# Fitting a nanobody to a DUF2442 protein

A phenylalanine sits on one strand of our target, offering a binder both an aromatic ring to lean on and a backbone to pair with. The target is a DUF2442 domain-containing protein from Phaeodactylibacter sp., and the binder is a 120-residue nanobody. All structures and binding effects here are computed estimates, untested by experiment.

Target sequence: MGIPLFLKIASIESIEGYTVRLKFNNGEVRAVDFQQFFSRERKYERTLLEDFEKFSQMEVVNGTLTWLCLGITIKDDQGREGFYAFNIDPRKLYDFGAPGEEVG

Starting nanobody: EVQLVESGGGLVQPGGSLRLSCTTSTSLSSLALVGWYRQAPGKQRELVASITSSGSTYYADSMKGRFTISRDNARNTVFLEMNNLTTEDTAVYYCNALGRRDRGYFLRYWGQGTQVTVSS

Predicted complex (target, then binder):
Amino acid sequence: MGIPLFLKIASIESIEGYTVRLKFNNGEVRAVDFQQFFSRERKYERTLLEDFEKFSQMEVVNGTLTWLCLGITIKDDQGREGFYAFNIDPRKLYDFGAPGEEVG
Amino acid sequence: EVQLVESGGGLVQPGGSLRLSCTTSTSLSSLALVGWYRQAPGKQRELVASITSSGSTYYADSMKGRFTISRDNARNTVFLEMNNLTTEDTAVYYCNALGRRDRGYFLRYWGQGTQVTVSS
């Protein structure tokens, strides 16, 4: 248990099919197999499992793994169109992932 | 407040090409995502292509190989090059951008649209 309270993803190290190596702000790299992490019962996760191009368009936004192509559109209290992008808590990715080496 | 201005639409014969431009009123580097949607009469608006601030691109399956999205940060402009056009590409094309507000939350901005008509 050495995970900081504000665990963040620093960078995406590699995307090899559905296995992604992520570097965290504690310096560790974790390999996450998204074929095991995602559930086909959840709409966005199924969409990403069925469309590798969308899956590979992942970005690190404010320390979270984010898919800007997926999300929920809402109107805010000023009538502006907001967008909540599908994103994953970095702690869930860290806890699920296996220790990995940097790709290199 | 981000303004998006499209240009480059028009009438073109089947098999032809067009290049759409979207100029942003703020720095492209401040926008998480800029892309193109289209809406044909009687159809729902659909994503065509998008490009992130890091330069990653995405294309809808039906556009792969025919359309190319690119960006010019110095001119705050995103381009959509459309080749081998068919009548099924006839639509209003809208520039779209996501401006970051918070973790996972963005404001979405739309241009007014530019008409592309593919007709012999």
């Amino acid at each position: 248990m050495g995970i900081p309270l504000f665990l963040k993803i620093a960078s995406i190290e590699s995307i090899e099919g559905y296995t992604v190596r992520l570097k965290f702000n504690n310096g560790e790299v974790r390999a996450v197999d998204f074929q095991q992490f995602f559930s086909r019962e959840r709409k966005y996760e199924r969409t990403l499992l069925e469309d590798f191009e969308k899956f590979s368009q992942m970005e690190v936004v404010n320390g979270t793994l984010t898919w800007l192509c997926l999300g929920i559109t809402i109107k805010d209290d000023q009538g502006r169109e907001g967008f909540y992008a599908f994103n994953i808590d970095p702690r869930k990715l860290y806890d699920f992932g296996a220790p990995g080496e940097e790709v290199g | 407040e981000v303004q998006l201005v499209e240009s480059g639409g028009g009438l073109v014969q089947p098999g032809g090409s067009l290049r759409l431009s979207c100029t942003t009123s703020t720095s492209l580097s401040s926008l998480a995502l800029v892309g193109w949607y289209r809406q044909a009469p009687g159809k729902q608006r659909e994503l065509v292509a998008s490009i992130t601030s890091s330069g990653s691109t995405y294309y809808a399956d039906s556009m792969k190989g025919r359309f190319t999205i690119s960006r010019d940060n110095a001119r705050n402009t995103v381009f959509l090059e459309m080749n081998n056009l068919t009548t099924e590409d006839t639509a209003v094309y809208y520039c779209n951008a996501l401006g970051r507000r918070d973790r996972g939350y963005f404001l979405r901005y739309w241009g007014q649209g530019t008409q592309v008509t593919v007709s012999s």

Numbering runs sequentially along each chain and follows no antibody scheme. That phenylalanine is target F83, and the nanobody's CDR3 loop lies along it, from target E81 to A85. CDR1 meets target L68, while CDR2 sits by target Q57 and E59.

Each step makes one or two substitutions in the incumbent, the best design so far. Target residues are always marked as such, and all others belong to the nanobody.

## Step 1: L98D

L98, in CDR3, rests against target F83. Is it correct to say that the L98D variant outperforms the incumbent in predicted binding?

Result: Incorrect; it falls far behind.

The model no longer settles on a reliable complex. Aspartate probably gives up greasy contact with the ring while putting a charge where water has poor access.

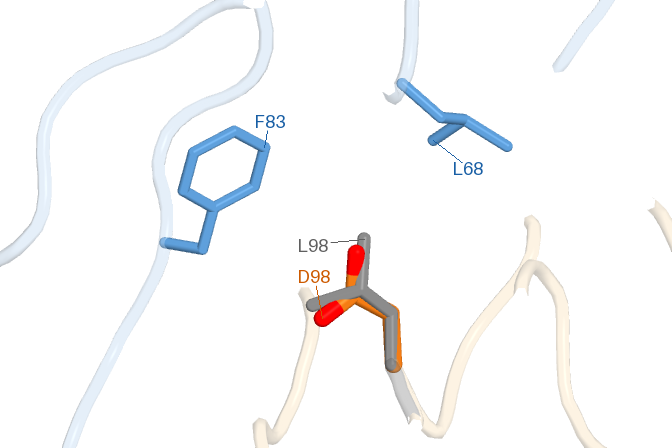
L98D laid onto the earlier design's pose near target L68 and F83, with the old side chain gray, the new one orange and target residues blue. Only one of the repeated predictions is pictured each time, with dashes for its possible hydrogen bonds; the discussion ignores those that don't recur across predictions.

## Step 2: L33T and L98W

L33, in CDR1, touches target L68, and L98 touches target F83. Are L33T and L98W likely to reinforce the interaction?

Result: No, it is predicted to be badly undermined.

Again no dependable pose emerges. Threonine may offer too little nonpolar surface, or tryptophan too much bulk, and the pair cannot tell us which. The starting design stays.

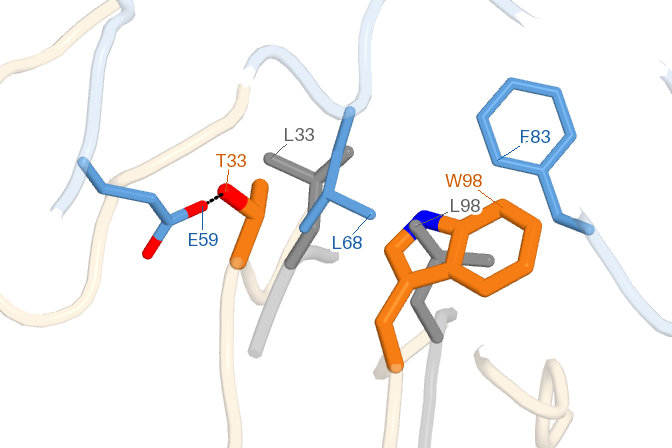
L98W and L33T with target E59, L68 and F83.

## Step 3: S54R and R100S

S54, in CDR2, hydrogen-bonds to target E59, while R100, in CDR3, lies against target N62. What do S54R and R100S do to the modelled strength of the complex?

Result: Nothing notable.

R54 leans on target E59 without forming a salt bridge, and S100 hydrogen-bonds to target N62. A hydrogen bond lost in one place may be offset in the other. Neither substitution is kept.

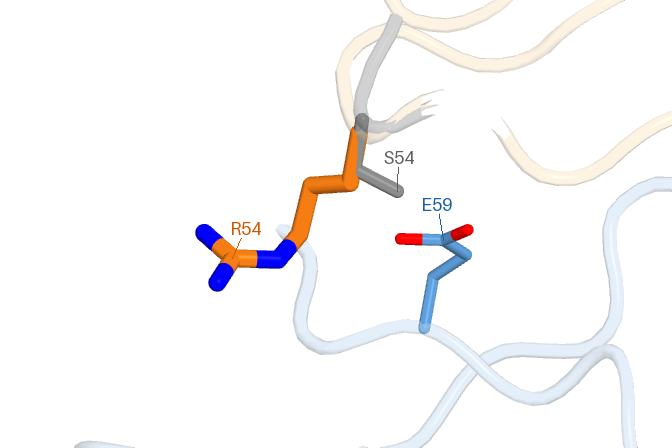
S54R beside target E59.

## Step 4: G99A

G99, in CDR3, has no lasting contact with the target. What consequence does G99A have for predicted binding?

Result: Binding is expected to become stronger.

A99 makes no lasting contact either, so the interface does not explain the gain. Alanine allows fewer backbone shapes than glycine and may steady the loop. G99A joins the incumbent.

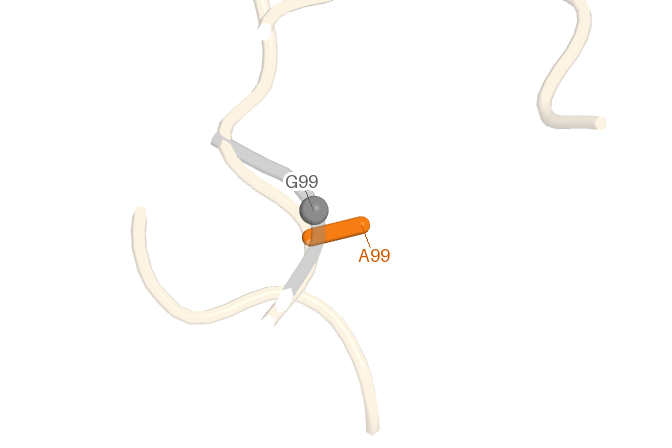
G99A, with no target residue close enough to draw.

## Step 5: R108V

R108, in CDR3, lies against target E81, holding it by a salt bridge and a hydrogen bond between backbones. What is the verdict on R108V: tighter, looser or the same?

Result: Much looser, by prediction.

The variant has no trustworthy pose. Valine cannot make the salt bridge, which this version of the nanobody may depend on. The incumbent keeps R108.

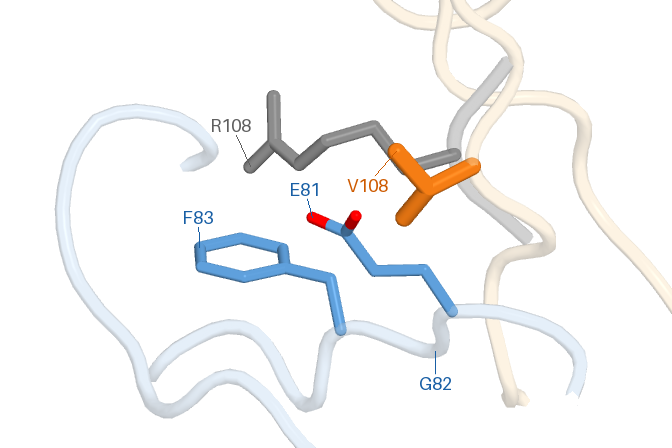
R108V laid onto the earlier design's pose, by target E81, G82 and F83.

## Step 6: S56R and D102S

S56, in CDR2, only grazes target Q57 and E59, and D102, in CDR3, has no regular partner. Is it correct to say that S56R with D102S outperforms the incumbent?

Result: Correct; it is predicted to bind better.

R56 forms a salt bridge with target E59, hydrogen-bonds to the backbone of target M58, and both rests on and hydrogen-bonds to target Q57. Nearby, S50 and T52 pick up target Q57 as Y58 lets go, and Y59 reaches target E53.

Arginine's length and charge suit this acidic spot. S102 still has no partner, but removing a negative charge could also help, so the credit stays with the pair. Both are carried forward.

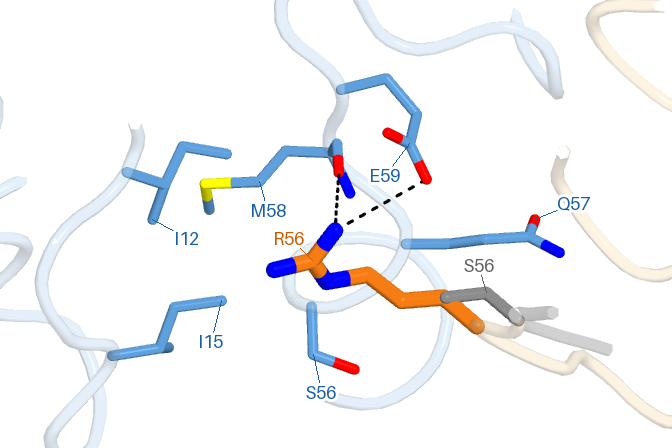
S56R with target S56, Q57, M58 and E59.

## Step 7: S53R and Y59I

In CDR2, S53 brushes target E59, and Y59 has a backbone hydrogen bond to target E53. Are S53R and Y59I likely to reinforce the interaction?

Result: No, the model leaves it about as it is.

R53 only skims target E59 and V60, and I59 keeps the backbone bond. Neither side chain seems to do much at the interface, and the incumbent stands.

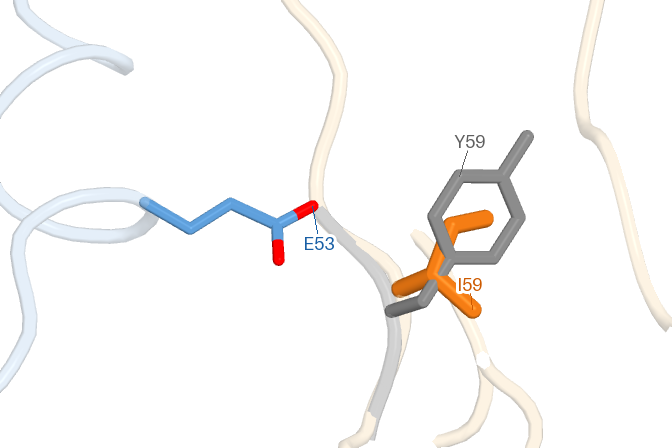
Y59I next to target E53.

## Step 8: T52W and L107I

T52 touches target Q57 and E59 and hydrogen-bonds to the latter. L107, in CDR3, lies on target R80. What do T52W and L107I do to the strength of the complex?

Result: They are predicted to weaken it.

I107 keeps its partner, but W52 retains only packing against target E59. S50 loses target Q57 and A32 loses target L68, despite some new contacts elsewhere. A large ring replacing a small hydroxyl-bearing side chain is a plausible cause, though it is not tested alone. Both are dropped.

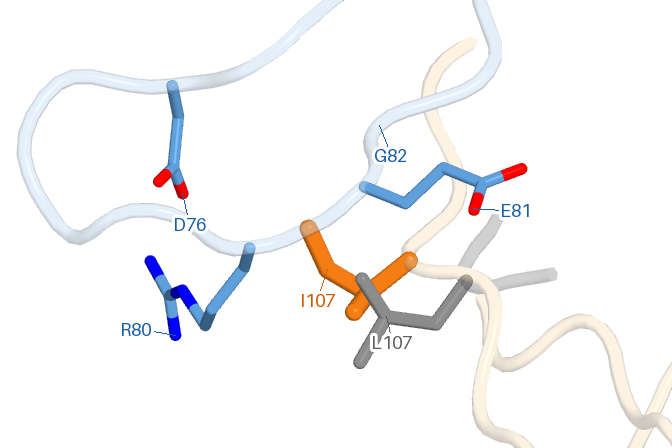
L107I among target D76, R80, E81 and G82.

## Step 9: Y58R and R101T

Y58, in CDR2, now rests on target E53 and K54. R101, in CDR3, sits near the like charge of target R80. What consequence do Y58R and R101T have for binding?

Result: Modelled binding becomes weaker.

T101 removes one repulsion, but R58 creates another with target K54. R58 also moves onto target Q57, which S50 and T52 release. The disturbance in CDR2 may outweigh any relief in CDR3, and neither change stays.

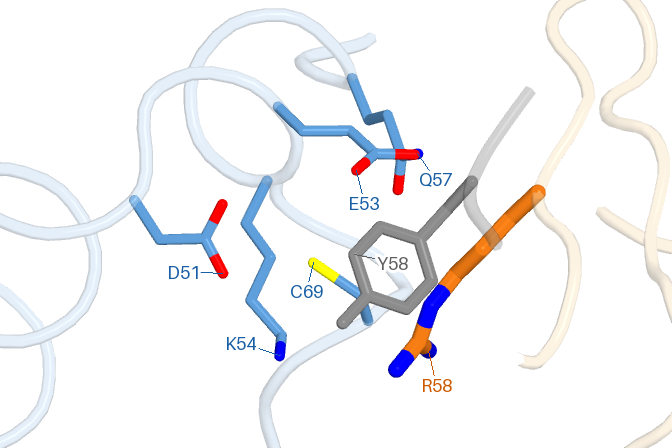
Y58R with target E53, K54 and Q57.

## Step 10: R56L and Y105R

R56 engages target Q57, M58 and E59. Y105, in CDR3, spreads across target I74, G82, F83 and Y84. With R56L and Y105R, is binding tighter, looser or the same?

Result: The prediction is far looser.

L56 still touches target Q57 and E59, but without the salt bridge or hydrogen bonds. R105 finds no steady partner on the largely nonpolar patch. Either loss could be costly, and the pair is discarded.

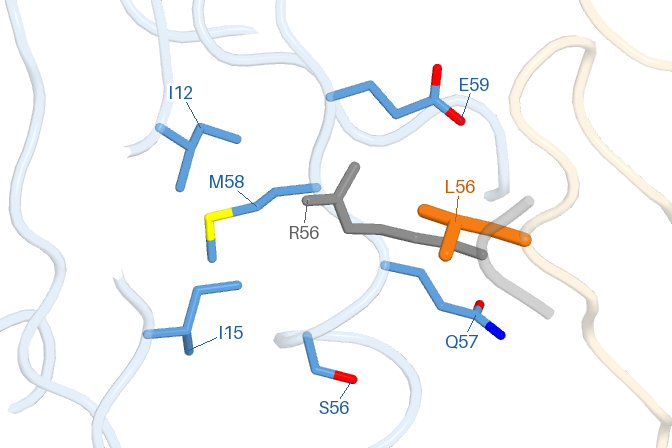
R56L facing target Q57, M58 and E59.

## Step 11: R100P and R108V

R100 now lies against target V61, and R108 still holds target E81. Is it correct to say that R100P with R108V outperforms the incumbent?

Result: Correct; its computed binding is better.

P100 keeps the contact with target V61. V108 gives up the salt bridge but preserves the backbone bond and covers target E81, G82 and F83. R103 gains a salt bridge to target D89, while S50 and T52 lose target Q57.

This same valine fares very badly in step 5. Valine suits strands, and proline may stiffen the loop enough for it to pack well. However, S56R and D102S have also arrived since then, so proline cannot be singled out as the rescuer. Both substitutions enter the incumbent.

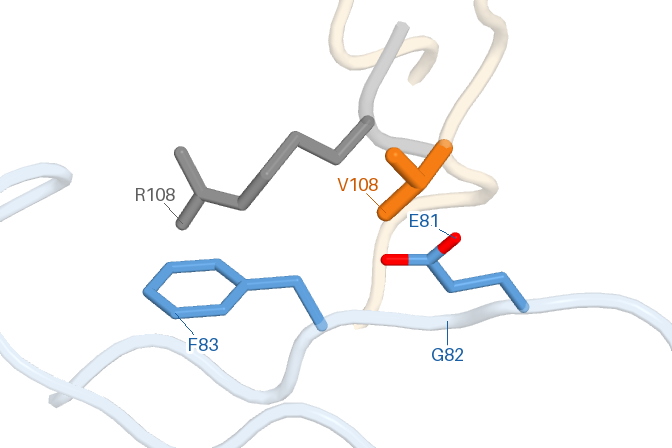
R108V alongside target E81, G82 and F83.

## Step 12: Y105E

Y105 still covers target I74, G82, F83 and Y84. Is Y105E likely to reinforce the interaction?

Result: No, it is expected to be undermined.

E105 touches and hydrogen-bonds to target Y84 but abandons the rest of the patch. A new salt bridge between R101 and target D76 does not make up the difference. With both charges now tried here, the broad aromatic face looks like what matters, and Y105 stays.

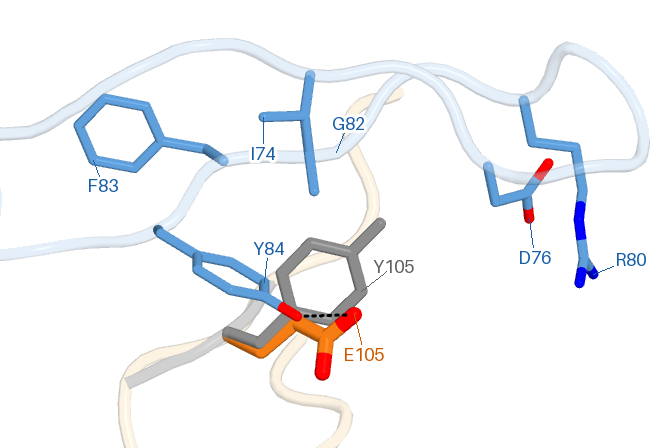
Y105E with target I74, G82, F83 and Y84.

## Step 13: L33G and R56W

L33 rests on target L68. R56 bonds to the backbone of target S56 and M58 and pairs with target E59. What do L33G and R56W do to the strength of the complex?

Result: They weaken it in the model.

G33 has no side chain to reach target L68. W56, like leucine before it, lies on target Q57 and E59 without arginine's polar bonds. Either change could explain the decline, and neither is kept.

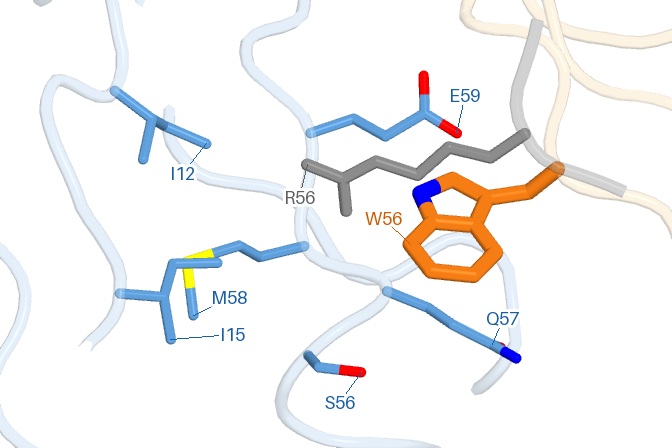
R56W near target S56, Q57, M58 and E59.

## Step 14: L107R

L107 leans on target R80. What consequence does L107R have for binding?

Result: Essentially none is predicted.

R107 keeps that packing and adds a salt bridge to target D76, but it also brings a positive charge near target R80. Attraction and repulsion may cancel. The incumbent retains leucine.

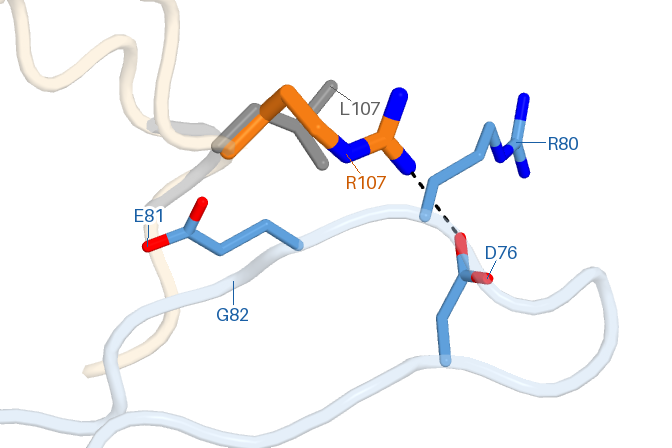
L107R with target D76 and R80.

## Step 15: L33F and G104L

L33 touches target L68, and G104, in CDR3, pairs its backbone with that of target A85. Do L33F and G104L make binding tighter, looser or the same?

Result: Much looser, according to the model.

F33 reaches target L68 and C69, while L104 keeps the backbone bond and adds target V61, T66 and N87. Yet P100 comes off target V61, and R103 loses its packing on target T64 and D89. The extra bulk may push the loop out of place, though either substitution could be responsible. Both are set aside.

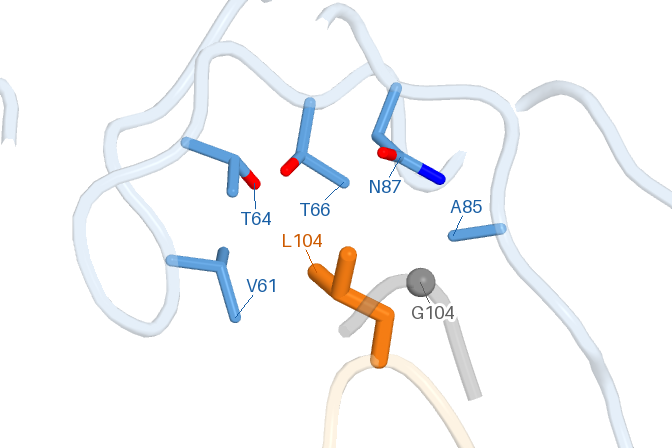
G104L among target V61, T64, T66, A85 and N87.

## Step 16: A32L

A32, in CDR1, now touches target V61. Is it correct to say that A32L outperforms the incumbent?

Result: Incorrect; predicted binding is far worse.

L32 reaches target V61 and L68, but P100 loses target V61 and F106 loses target T66. Leucine seems to take up room that CDR3 needs, so alanine stays.

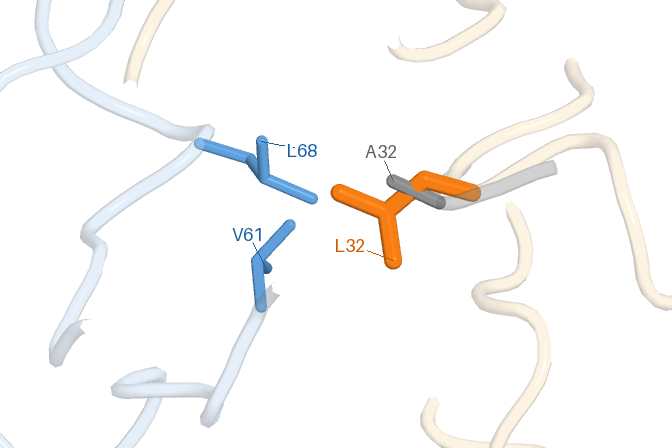
A32L by target V61 and L68.

## The resulting design

The overall best comes from step 11 and carries S56R, G99A, R100P, D102S and R108V. It has a confidently modelled interface and is predicted to bind far better than the starting nanobody.

Final sequence: EVQLVESGGGLVQPGGSLRLSCTTSTSLSSLALVGWYRQAPGKQRELVASITSSGRTYYADSMKGRFTISRDNARNTVFLEMNNLTTEDTAVYYCNALAPRSRGYFLVYWGQGTQVTVSS

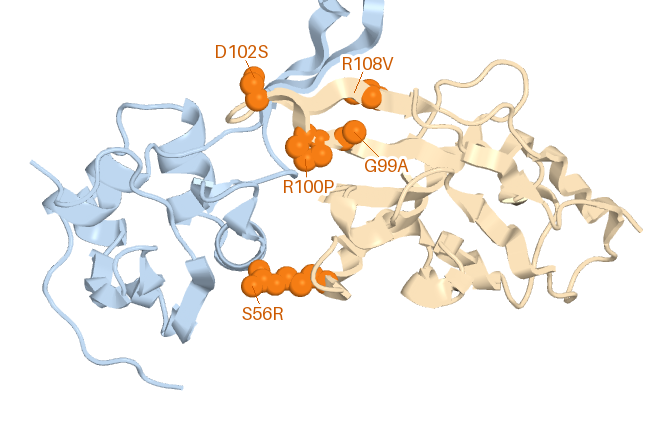
The final complex, with the target pale blue, the nanobody pale orange and side chains that differ from the start as orange spheres.

## What this target wants

The predictions favor a CDR3 whose backbone pairs with the target's strand, through positions 104, 106 and 108 to target A85, F83 and E81. Around that pairing they favor nonpolar cover: leucine at 98 on target F83, an aromatic at 105 by target I74 and Y84, and the untested but ever-present F106 over target V61 and L68. Alanine at 99 helps, apparently indirectly. Valine at 108 is favored only in the company of P100, R56 and S102.

At target E59, the better-scoring designs have small hydrogen-bonding T52 and long, positive R56. In CDR1 they keep a small A32 and a medium-sized L33 against target L68. Positions 53, 59 and 107 look more tolerant.

The models argue against charges at 98 or 105 and bulk at 32. With less certainty, since those substitutions come in pairs, they also disfavor bulk at 52 or 104, a hydrophobic residue at 56, and a positive charge at 58 beside target K54. A new contact is a poor bargain when it displaces the ones around it.